Biochemist: The target is a bacterial cupin type-2 domain-containing protein: MGNLWQLPDPLPDQEQFDLLLQNSNITLERIVSSGQITPAGEWYDQDRAEWVVLLQGKAEITYDTGELISLNQGDYLLIPARKKHRVTFTSQQPPCIWLALHFS

The starting antibody Fv is: VH: QVQLVQSGAEMKKPGSSVKVSCKASGGSFDDSVFDWVRQAPGQGLEWMGGINLSFGFIKYAEKFQGRLTITADRATNTAYMELSSLRFEDTAIYYCARHSNKPYLSYVLAYWGQGTLVTVSS VL: DIVMTQSPLSLPVTPGEPASISCRSNQSLVRSRGANFLNWYLQRPGQSPQVLIYFASRRFPGVPDRFSGSGSGTDFTLKISRVEAEDVGVYYCMQVFDLPRTFGPGTKVDIK

Folding the sequences together gives this model.
């Protein structure tokens, strides 16, 4: 049994990843962000689709088309396989808690 | 403090089975993730499979599918592996390892048993 | 299965000198937020493996700062800034990107 809202104190300087479930078809993980963003000029381009929900905080994801997606607590998003995206904002107070499902 | 103590060395004949135990102390057993890793003499490490006790999920490497069974006993805080239809090439040290239960370290095999030598000979 | 390779397979070292070990995967180990799902382990003679580095570059608590990891995607490096006698053993990279987990073949570090 676990609690997705239970965070380390203090938070480390880098994003945190917790493996919740994995098999050959899916990976389910919690991500904790506090101000970390995708470095300028870099894009994430993943082979698997990602369904992600923001459980706490505020965040922004930007597609390579220029489209901006603002996320508030409870918002979820499907990022298709091979869709280039960046995380362009994550809140610090409160920190972002994400639940991410990678699947194929 | 998490500690993993494995059962003792085994001498086995080809075609038989071996069951290796891994008794855990410290930490919460019920939400633990255990992997089994073996090492043949003079060779590298080979991941065999694992069990996630929180979700009851079990995964086996394809090469062991059908021969390997991973179980756990919550009453005794003990994880087990059983490898059947033993062959000479199954001679190895078998390790149990437990993932860290701390945030940000859950991808890490942080605790390892002492290893169990299984020798398969006729 | 993700195939991991290491270079060199044998690395004789002089105490006090640096050492460098390469690890390569046959596919990118980058997933969530650009993190690299690659760990490093040391197995000293007669001992069980122990973790040194996780997520390519993060030192596990208690690991001396002479150990550092770097790299991204498919190419990774473990460095020991000043080799000590206790650093003798076999170093393995391990991908934690997908199942089954797979290890590199190991790099044996010995005093020459």
């Amino acid at each position: 049994m676990g609690n997705l809202w239970q965070l380390p104190d203090p938070l480390p300087d880098q994003e945190q990843f917790d493996l919740l479930l994995q098999n050959s078809n899916i990976t389910l993980e919690r991500i904790v962000s506090s101000g970390q963003i995708t470095p300028a000029g870099e894009w994430y381009d993943q082979d698997r689709a990602e369904w992600v929900v923001l459980l706490q905080g505020k965040a922004e994801i930007t597609y390579d088309t220029g489209e901006l997606i603002s996320l508030n607590q409870g918002d979820y998003l499907l990022i298709p396989a091979r869709k280039k995206h960046r995380v362009t904002f994550t809140s610090q107070q409160p920190p972002c808690i994400w639940l991410a499902l990678h699947f194929s | 403090q998490v500690q993993l103590v494995q059962s003792g060395a085994e001498m086995k004949k080809p075609g038989s089975s071996v069951k290796v135990s891994c008794k855990a102390s410290g930490g919460s057993f019920d939400d633990s993730v255990f992997d089994w890793v073996r090492q043949a003499p003079g060779q590298g490490l080979e991941w065999m499979g694992g069990i996630n006790l929180s979700f009851g999920f079990i995964k086996y490497a394809e090469k062991f599918q059908g021969r390997l069974t991973i179980t756990a006993d919550r009453a005794t805080n003990t994880a087990y592996m059983e490898l059947s239809s033993l062959r000479f090439e199954d001679t190895a040290i078998y390790y149990c390892a437990r993932h860290s239960n701390k945030p940000y370290l859950s991808y890490v095999l942080a605790y390892w048993g002492q290893g169990t030598l299984v020798t398969v000979s006729s | 299965d993700i195939v991991m390779t290491q270079s060199p397979l044998s690395l004789p070292v002089t105490p006090g000198e640096p050492a460098s070990i390469s690890c390569r995967s046959n596919q990118s180990l980058v997933r969530s937020r650009g993190a690299n799902f690659l760990n490093w382990y040391l197995q000293r003679p007669g001992q069980s493996p122990q973790v040194l580095i996780y997520f390519a570059s993060r030192r596990f608590p208690g690991v001396p700062d002479r150990f550092s990891g770097s790299g991204s995607g498919t190419d990774f490096t473990l460095k020991i800034s000043r080799v000590e006698a206790e650093d003798v053993g076999v170093y393995y990279c391990m991908q934690v990107f997908d199942l089954p987990r797979t290890f590199g073949p190991g790099t044996k570090v010995d005093i020459k």

Structural biologist: All structures and binding effects here are computed predictions, not experimental measurements.

Biochemist: Numbering sequentially along the heavy (HC) and light (LC) chains, what do LC S32M and LC R101A do in the first round?

Structural biologist: They are predicted to weaken binding greatly. LC S32 trades hydrogen bonds with target E29 and H102 for methionine packing against target F17, I31 and W98. LC A101 cannot keep arginine's hydrogen bond to target Q22. The start remains the reference, our best design so far.

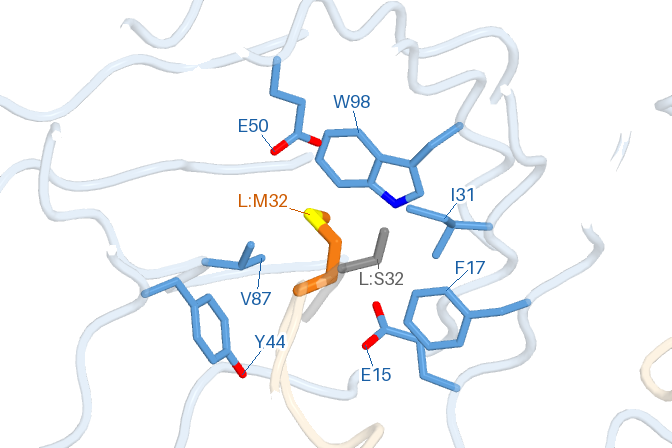
LC S32M is shown with the old side chain gray, the new one orange, and target residues including F17, I31 and W98 blue. These views use one predicted model apiece and draw its polar contacts as dashes; a bond that most other predictions lack is treated as absent in the text.

Biochemist: What about LC F97V?

Structural biologist: Predicted affinity rises, making this the reference. Both residues hydrogen-bond to target Q22 through their backbone. Contacts shift elsewhere, but none clearly explains the gain.

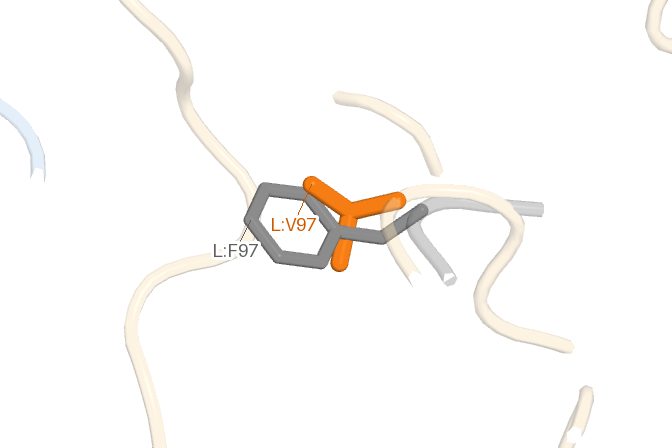
LC F97V is shown with no target residue close enough to draw.

Biochemist: And HC N52R with LC D98Q?

Structural biologist: Predicted affinity falls. The arginine hydrogen-bonds to the backbone of target L20, but neutral LC Q98 loses aspartate's salt bridge to target R48, which may outweigh that.

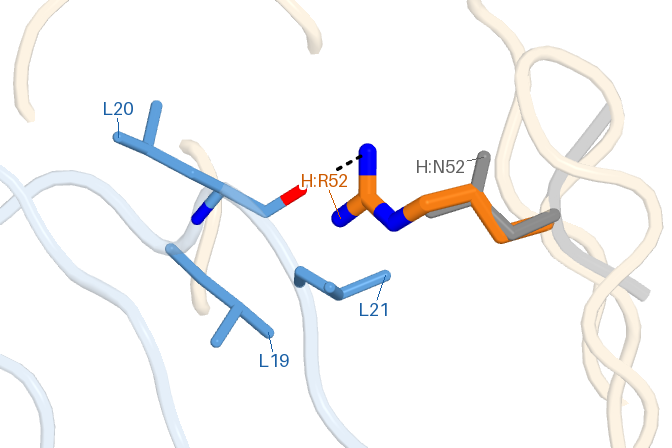
HC N52R appears beside target L19, L20 and L21.

Biochemist: How do HC Y104H and LC R58P fare?

Structural biologist: That variant is predicted to bind more weakly. Histidine keeps tyrosine's contacts with target P12 and Q16 but loses P8. Proline gives up arginine's hydrogen bonds to target Q14, Q16 and the E15 backbone.

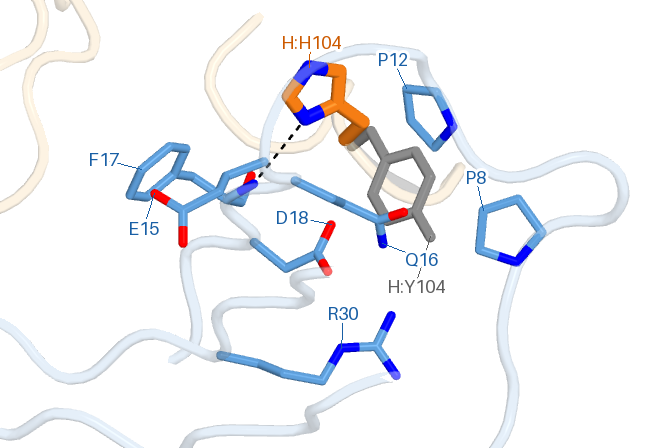
HC Y104H is shown with target residues including P8, P12 and Q16.

Biochemist: What happens with LC V97T?

Structural biologist: Predicted affinity falls sharply. The backbone bond to target Q22 survives, while LC R58 loses its bond to target Q16. Threonine resembles valine in shape, so its polarity may be unwelcome, though the contacts hardly explain so large a drop.

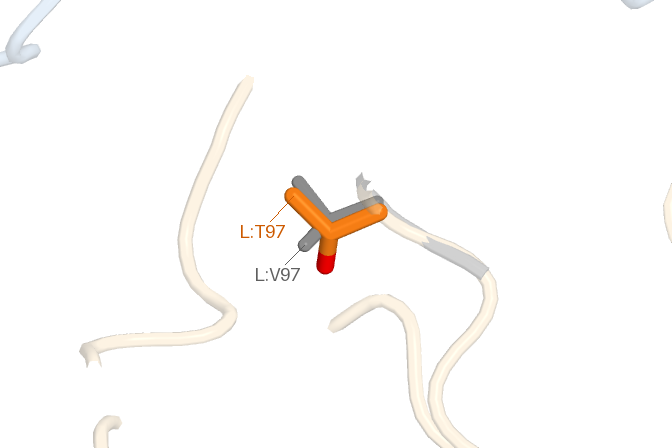
LC V97T appears without any target residue in drawing range.

Biochemist: And HC D31N plus HC K59R?

Structural biologist: Predicted affinity is essentially unchanged, so the reference stays. HC N31 loses a hydrogen bond to the target M1 backbone, while HC R59 settles against target N23, perhaps compensating.

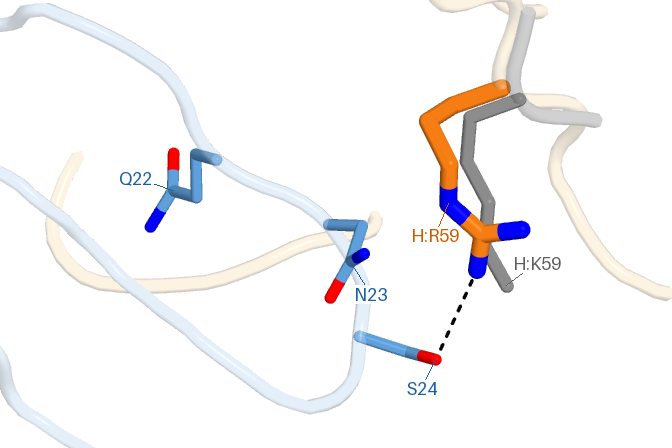
HC K59R is shown near target Q22, N23 and S24.

Biochemist: What do HC S106A and LC A35D give?

Structural biologist: Much lower predicted affinity, and the complex cannot be modelled reliably. Alanine removes the hydroxyl that bonds to target D18 and the L19 backbone. Aspartate would put a charge against target F17. Either could be costly.

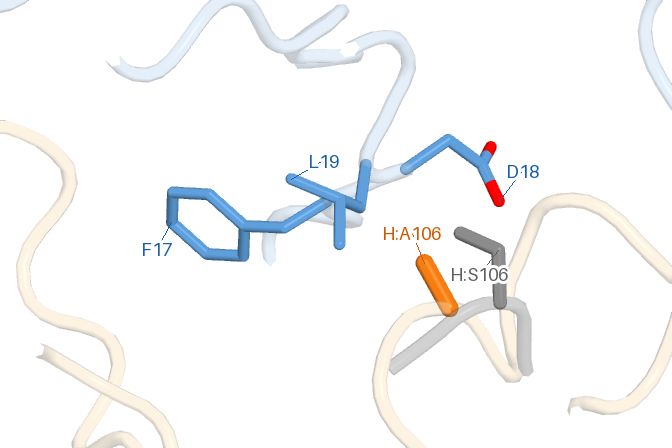
HC S106A is overlaid on the earlier design's pose, beside target F17, D18 and L19.

Biochemist: What about LC A35L alone?

Structural biologist: It is predicted to weaken binding substantially. Leucine still touches target F17, but LC R31 loses its salt bridge to target E29, and LC S32 its hydrogen bond to target E50. The extra bulk probably displaces CDR-L1.

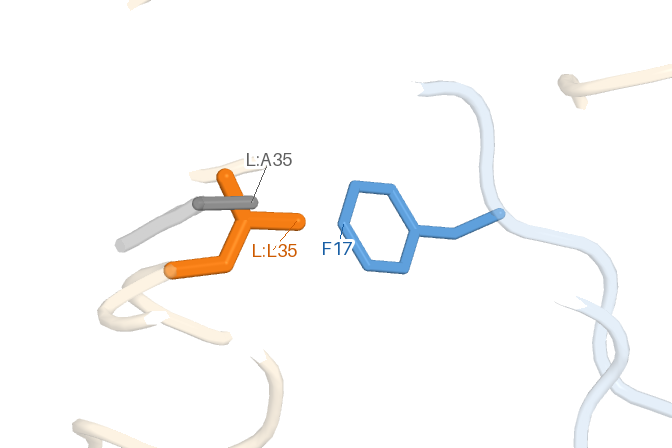
LC A35L appears next to target F17.

Biochemist: And HC Y104R with HC L105R?

Structural biologist: Predicted affinity is far lower. HC R104 retains contact with target Q16 but loses P8, P12 and the backbone bond to D18. Those target prolines likely suit an aromatic ring better. HC R105 finds no lasting partner.

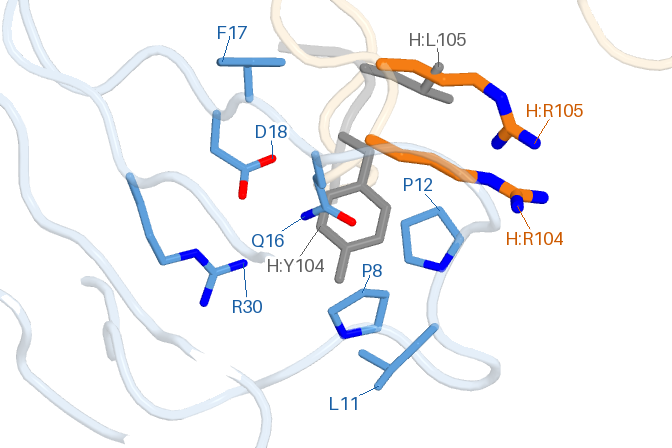
HC Y104R and HC L105R are shown with target residues including P8, P12, Q16 and D18.

Biochemist: How about LC R33V and LC R101T?

Structural biologist: The design is predicted to bind far more weakly. Short, neutral valine loses arginine's salt bridge to target E15 and its reach to target F17, I31 and W98. LC T101 also lets go of target Q22.

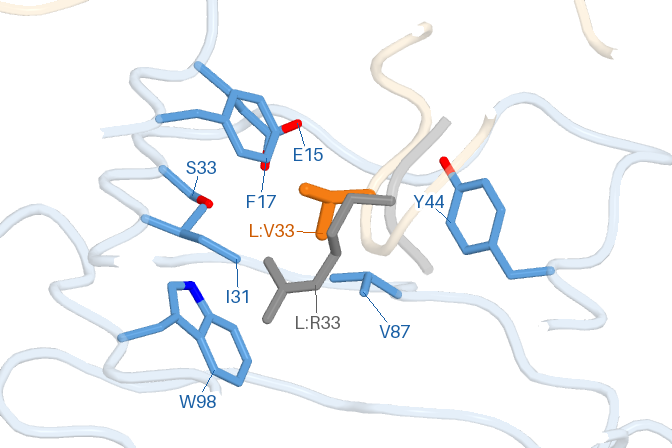
LC R33V appears among target residues including E15, F17, V87 and W98.

Biochemist: And HC F57W with LC R33M?

Structural biologist: Predicted affinity falls steeply, leaving the binding geometry uncertain. Methionine cannot form the salt bridge to target E15, and tryptophan might crowd target L21, where the phenylalanine rests.

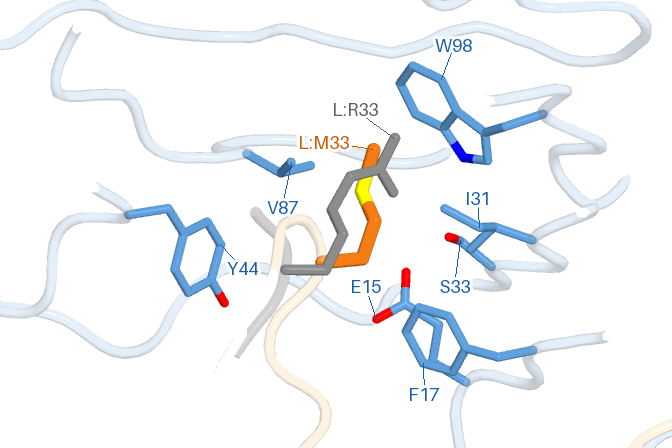
LC R33M is shown with target residues including E15, I31 and W98.

Biochemist: What comes of HC F57P and LC F37Y?

Structural biologist: They are predicted to strengthen binding, and both enter the reference. Proline preserves contact with target L21. Where LC F37 lies against target F17, tyrosine's added hydroxyl lets it hydrogen-bond to target E29. That plausibly helps, but this round cannot separate the mutations.

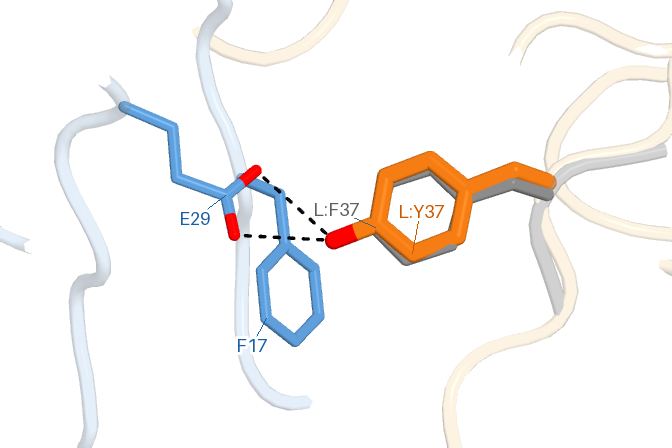
LC F37Y appears beside target F17 and E29.

Biochemist: What about HC F55Y with LC A35W?

Structural biologist: Predicted affinity is much lower, with no dependable model of the complex. HC F55 only grazes target L21 in the reference. Tryptophan crowding target F17 seems the likelier cause, given the leucine result.

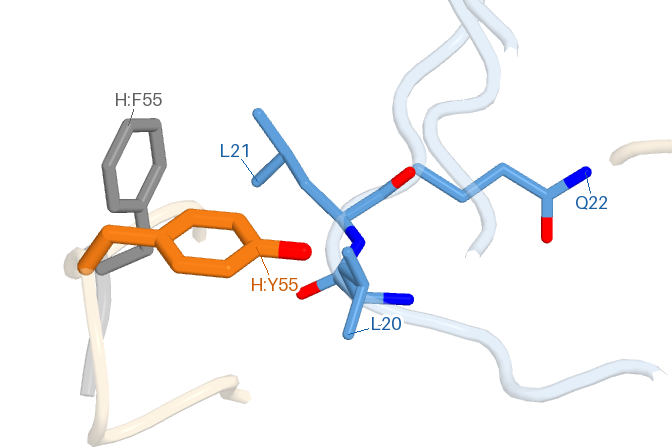
HC F55Y is superimposed on the earlier design's pose, near target L20, L21 and Q22.

Biochemist: And HC H99Y with LC V97F?

Structural biologist: This variant is predicted to bind more tightly and becomes the reference. Neither residue at HC 99 steadily touches the target, and the restored LC F97 keeps the backbone bond to target Q22. HC I58 newly meets target N23, so the effect may be indirect.

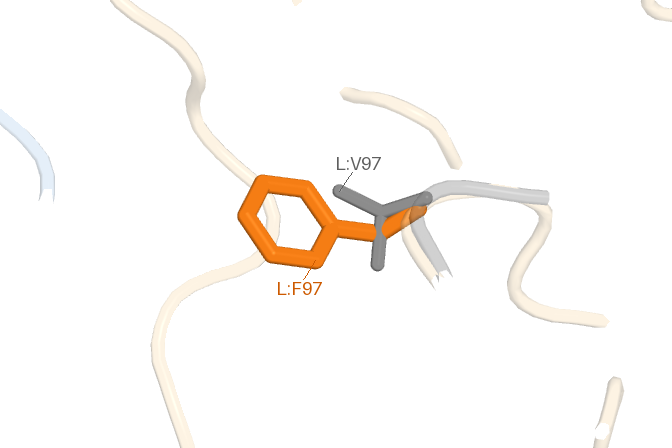
LC V97F is shown with no target residue near enough to include.

Biochemist: How do LC Y37F and LC D98E do?

Structural biologist: Predicted affinity is lower. Phenylalanine returns to target F17 and gives up the hydrogen bond to target E29, again suggesting that the hydroxyl matters. However, LC E98 also loses a faint contact with target R48.

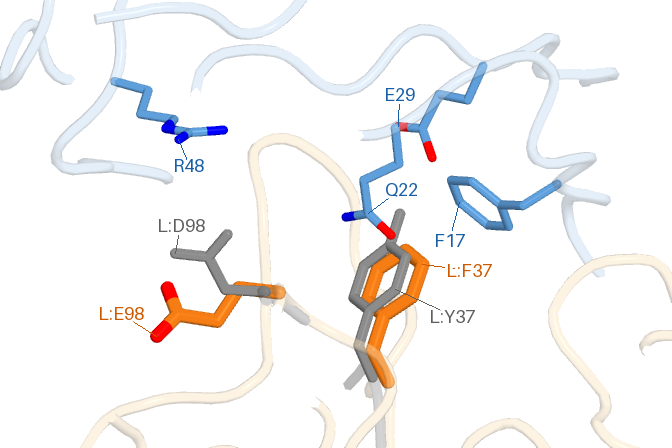
LC Y37F and LC D98E appear with target F17, Q22, E29 and R48.

Biochemist: What does LC R31T do?

Structural biologist: It is predicted to weaken binding. Arginine lies against target H102, whereas threonine, probably too short, merely brushes target Y44 and Q46. Neighbouring LC S32 also loses its backbone bond to target H85.

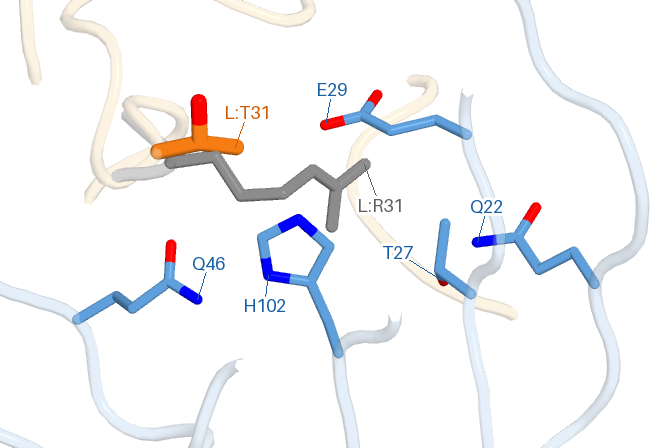
LC R31T is shown with target residues including E29, Q46 and H102.

Biochemist: And HC N52I?

Structural biologist: Predicted affinity stays about level, so asparagine remains. Both side chains only skim the target. HC L53 gains packing against target L20 and L21, while HC I58 loses target N23.

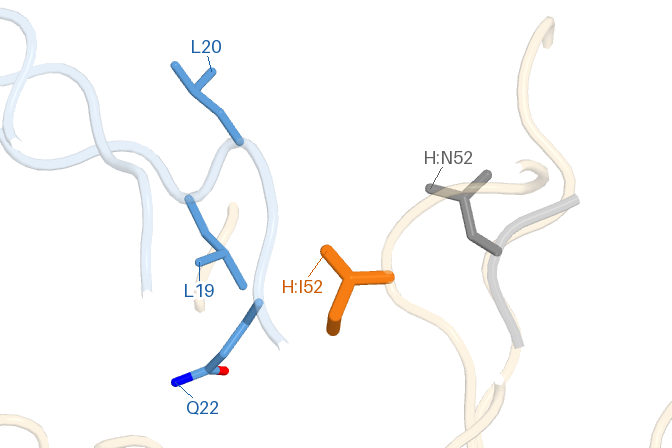
HC N52I appears near target L19, L20 and Q22, with the old binder overlaid on the new pose.

Biochemist: What about HC Y107L and LC R33Y?

Structural biologist: They are predicted to weaken binding severely, and the antibody's placement becomes unreliable. Leucine lacks tyrosine's hydroxyl for target E29, and LC Y33 lacks arginine's charge for target E15. Both losses may contribute.

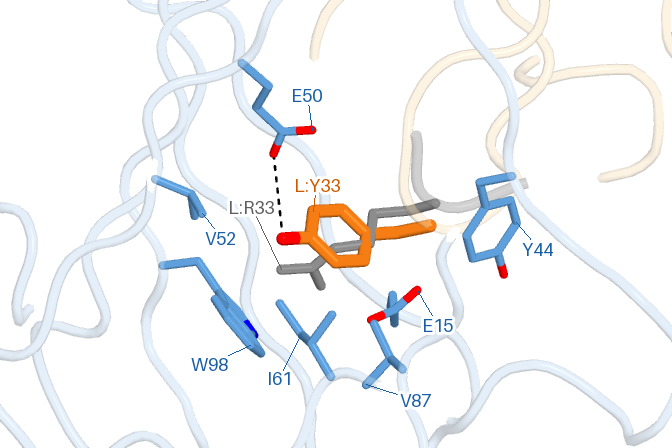
LC R33Y is shown among target residues including E15, Y44, V87 and W98.

Biochemist: Which design is best overall?

Structural biologist: The one carrying HC F57P, HC H99Y and LC F37Y, with LC 97 back to phenylalanine. Its interface is confidently modelled, and it is predicted to bind far more tightly than the start: VH: QVQLVQSGAEMKKPGSSVKVSCKASGGSFDDSVFDWVRQAPGQGLEWMGGINLSFGPIKYAEKFQGRLTITADRATNTAYMELSSLRFEDTAIYYCARYSNKPYLSYVLAYWGQGTLVTVSS VL: DIVMTQSPLSLPVTPGEPASISCRSNQSLVRSRGANYLNWYLQRPGQSPQVLIYFASRRFPGVPDRFSGSGSGTDFTLKISRVEAEDVGVYYCMQVFDLPRTFGPGTKVDIK

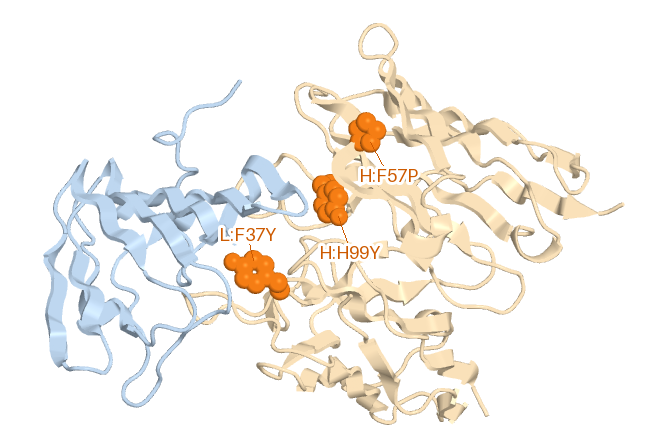
The whole final complex shows the target in pale blue, the binder in pale orange, and side chains differing from the start as orange spheres.

Biochemist: So what does this target want from a binder?

Structural biologist: The predictions favor packing around target F17, combined with polar partners for nearby acidic residues. In CDR-L1, LC R33 supplies both, pairing with target E15 while reaching F17, I31, V87 and W98. Around it, the preferred residues are a long arginine at LC 31, a small polar serine at LC 32, a compact alanine at LC 35 and probably tyrosine at LC 37 for target E29.

In CDR-H3, aromatic HC Y104 covers target P8 and P12, while the hydroxyls of HC S106 and HC Y107 engage target D18 and E29, respectively. LC R58 and LC R101 offer hydrogen bonds to target glutamines. HC P57 and HC Y99 are favored too, but only as parts of paired mutations.

The predictions argue most directly against bulk at LC 35 and threonine at LC 31 or LC 97. Paired mutations also suggest avoiding replacement of LC R33 or removal of those CDR-H3 rings and hydroxyls.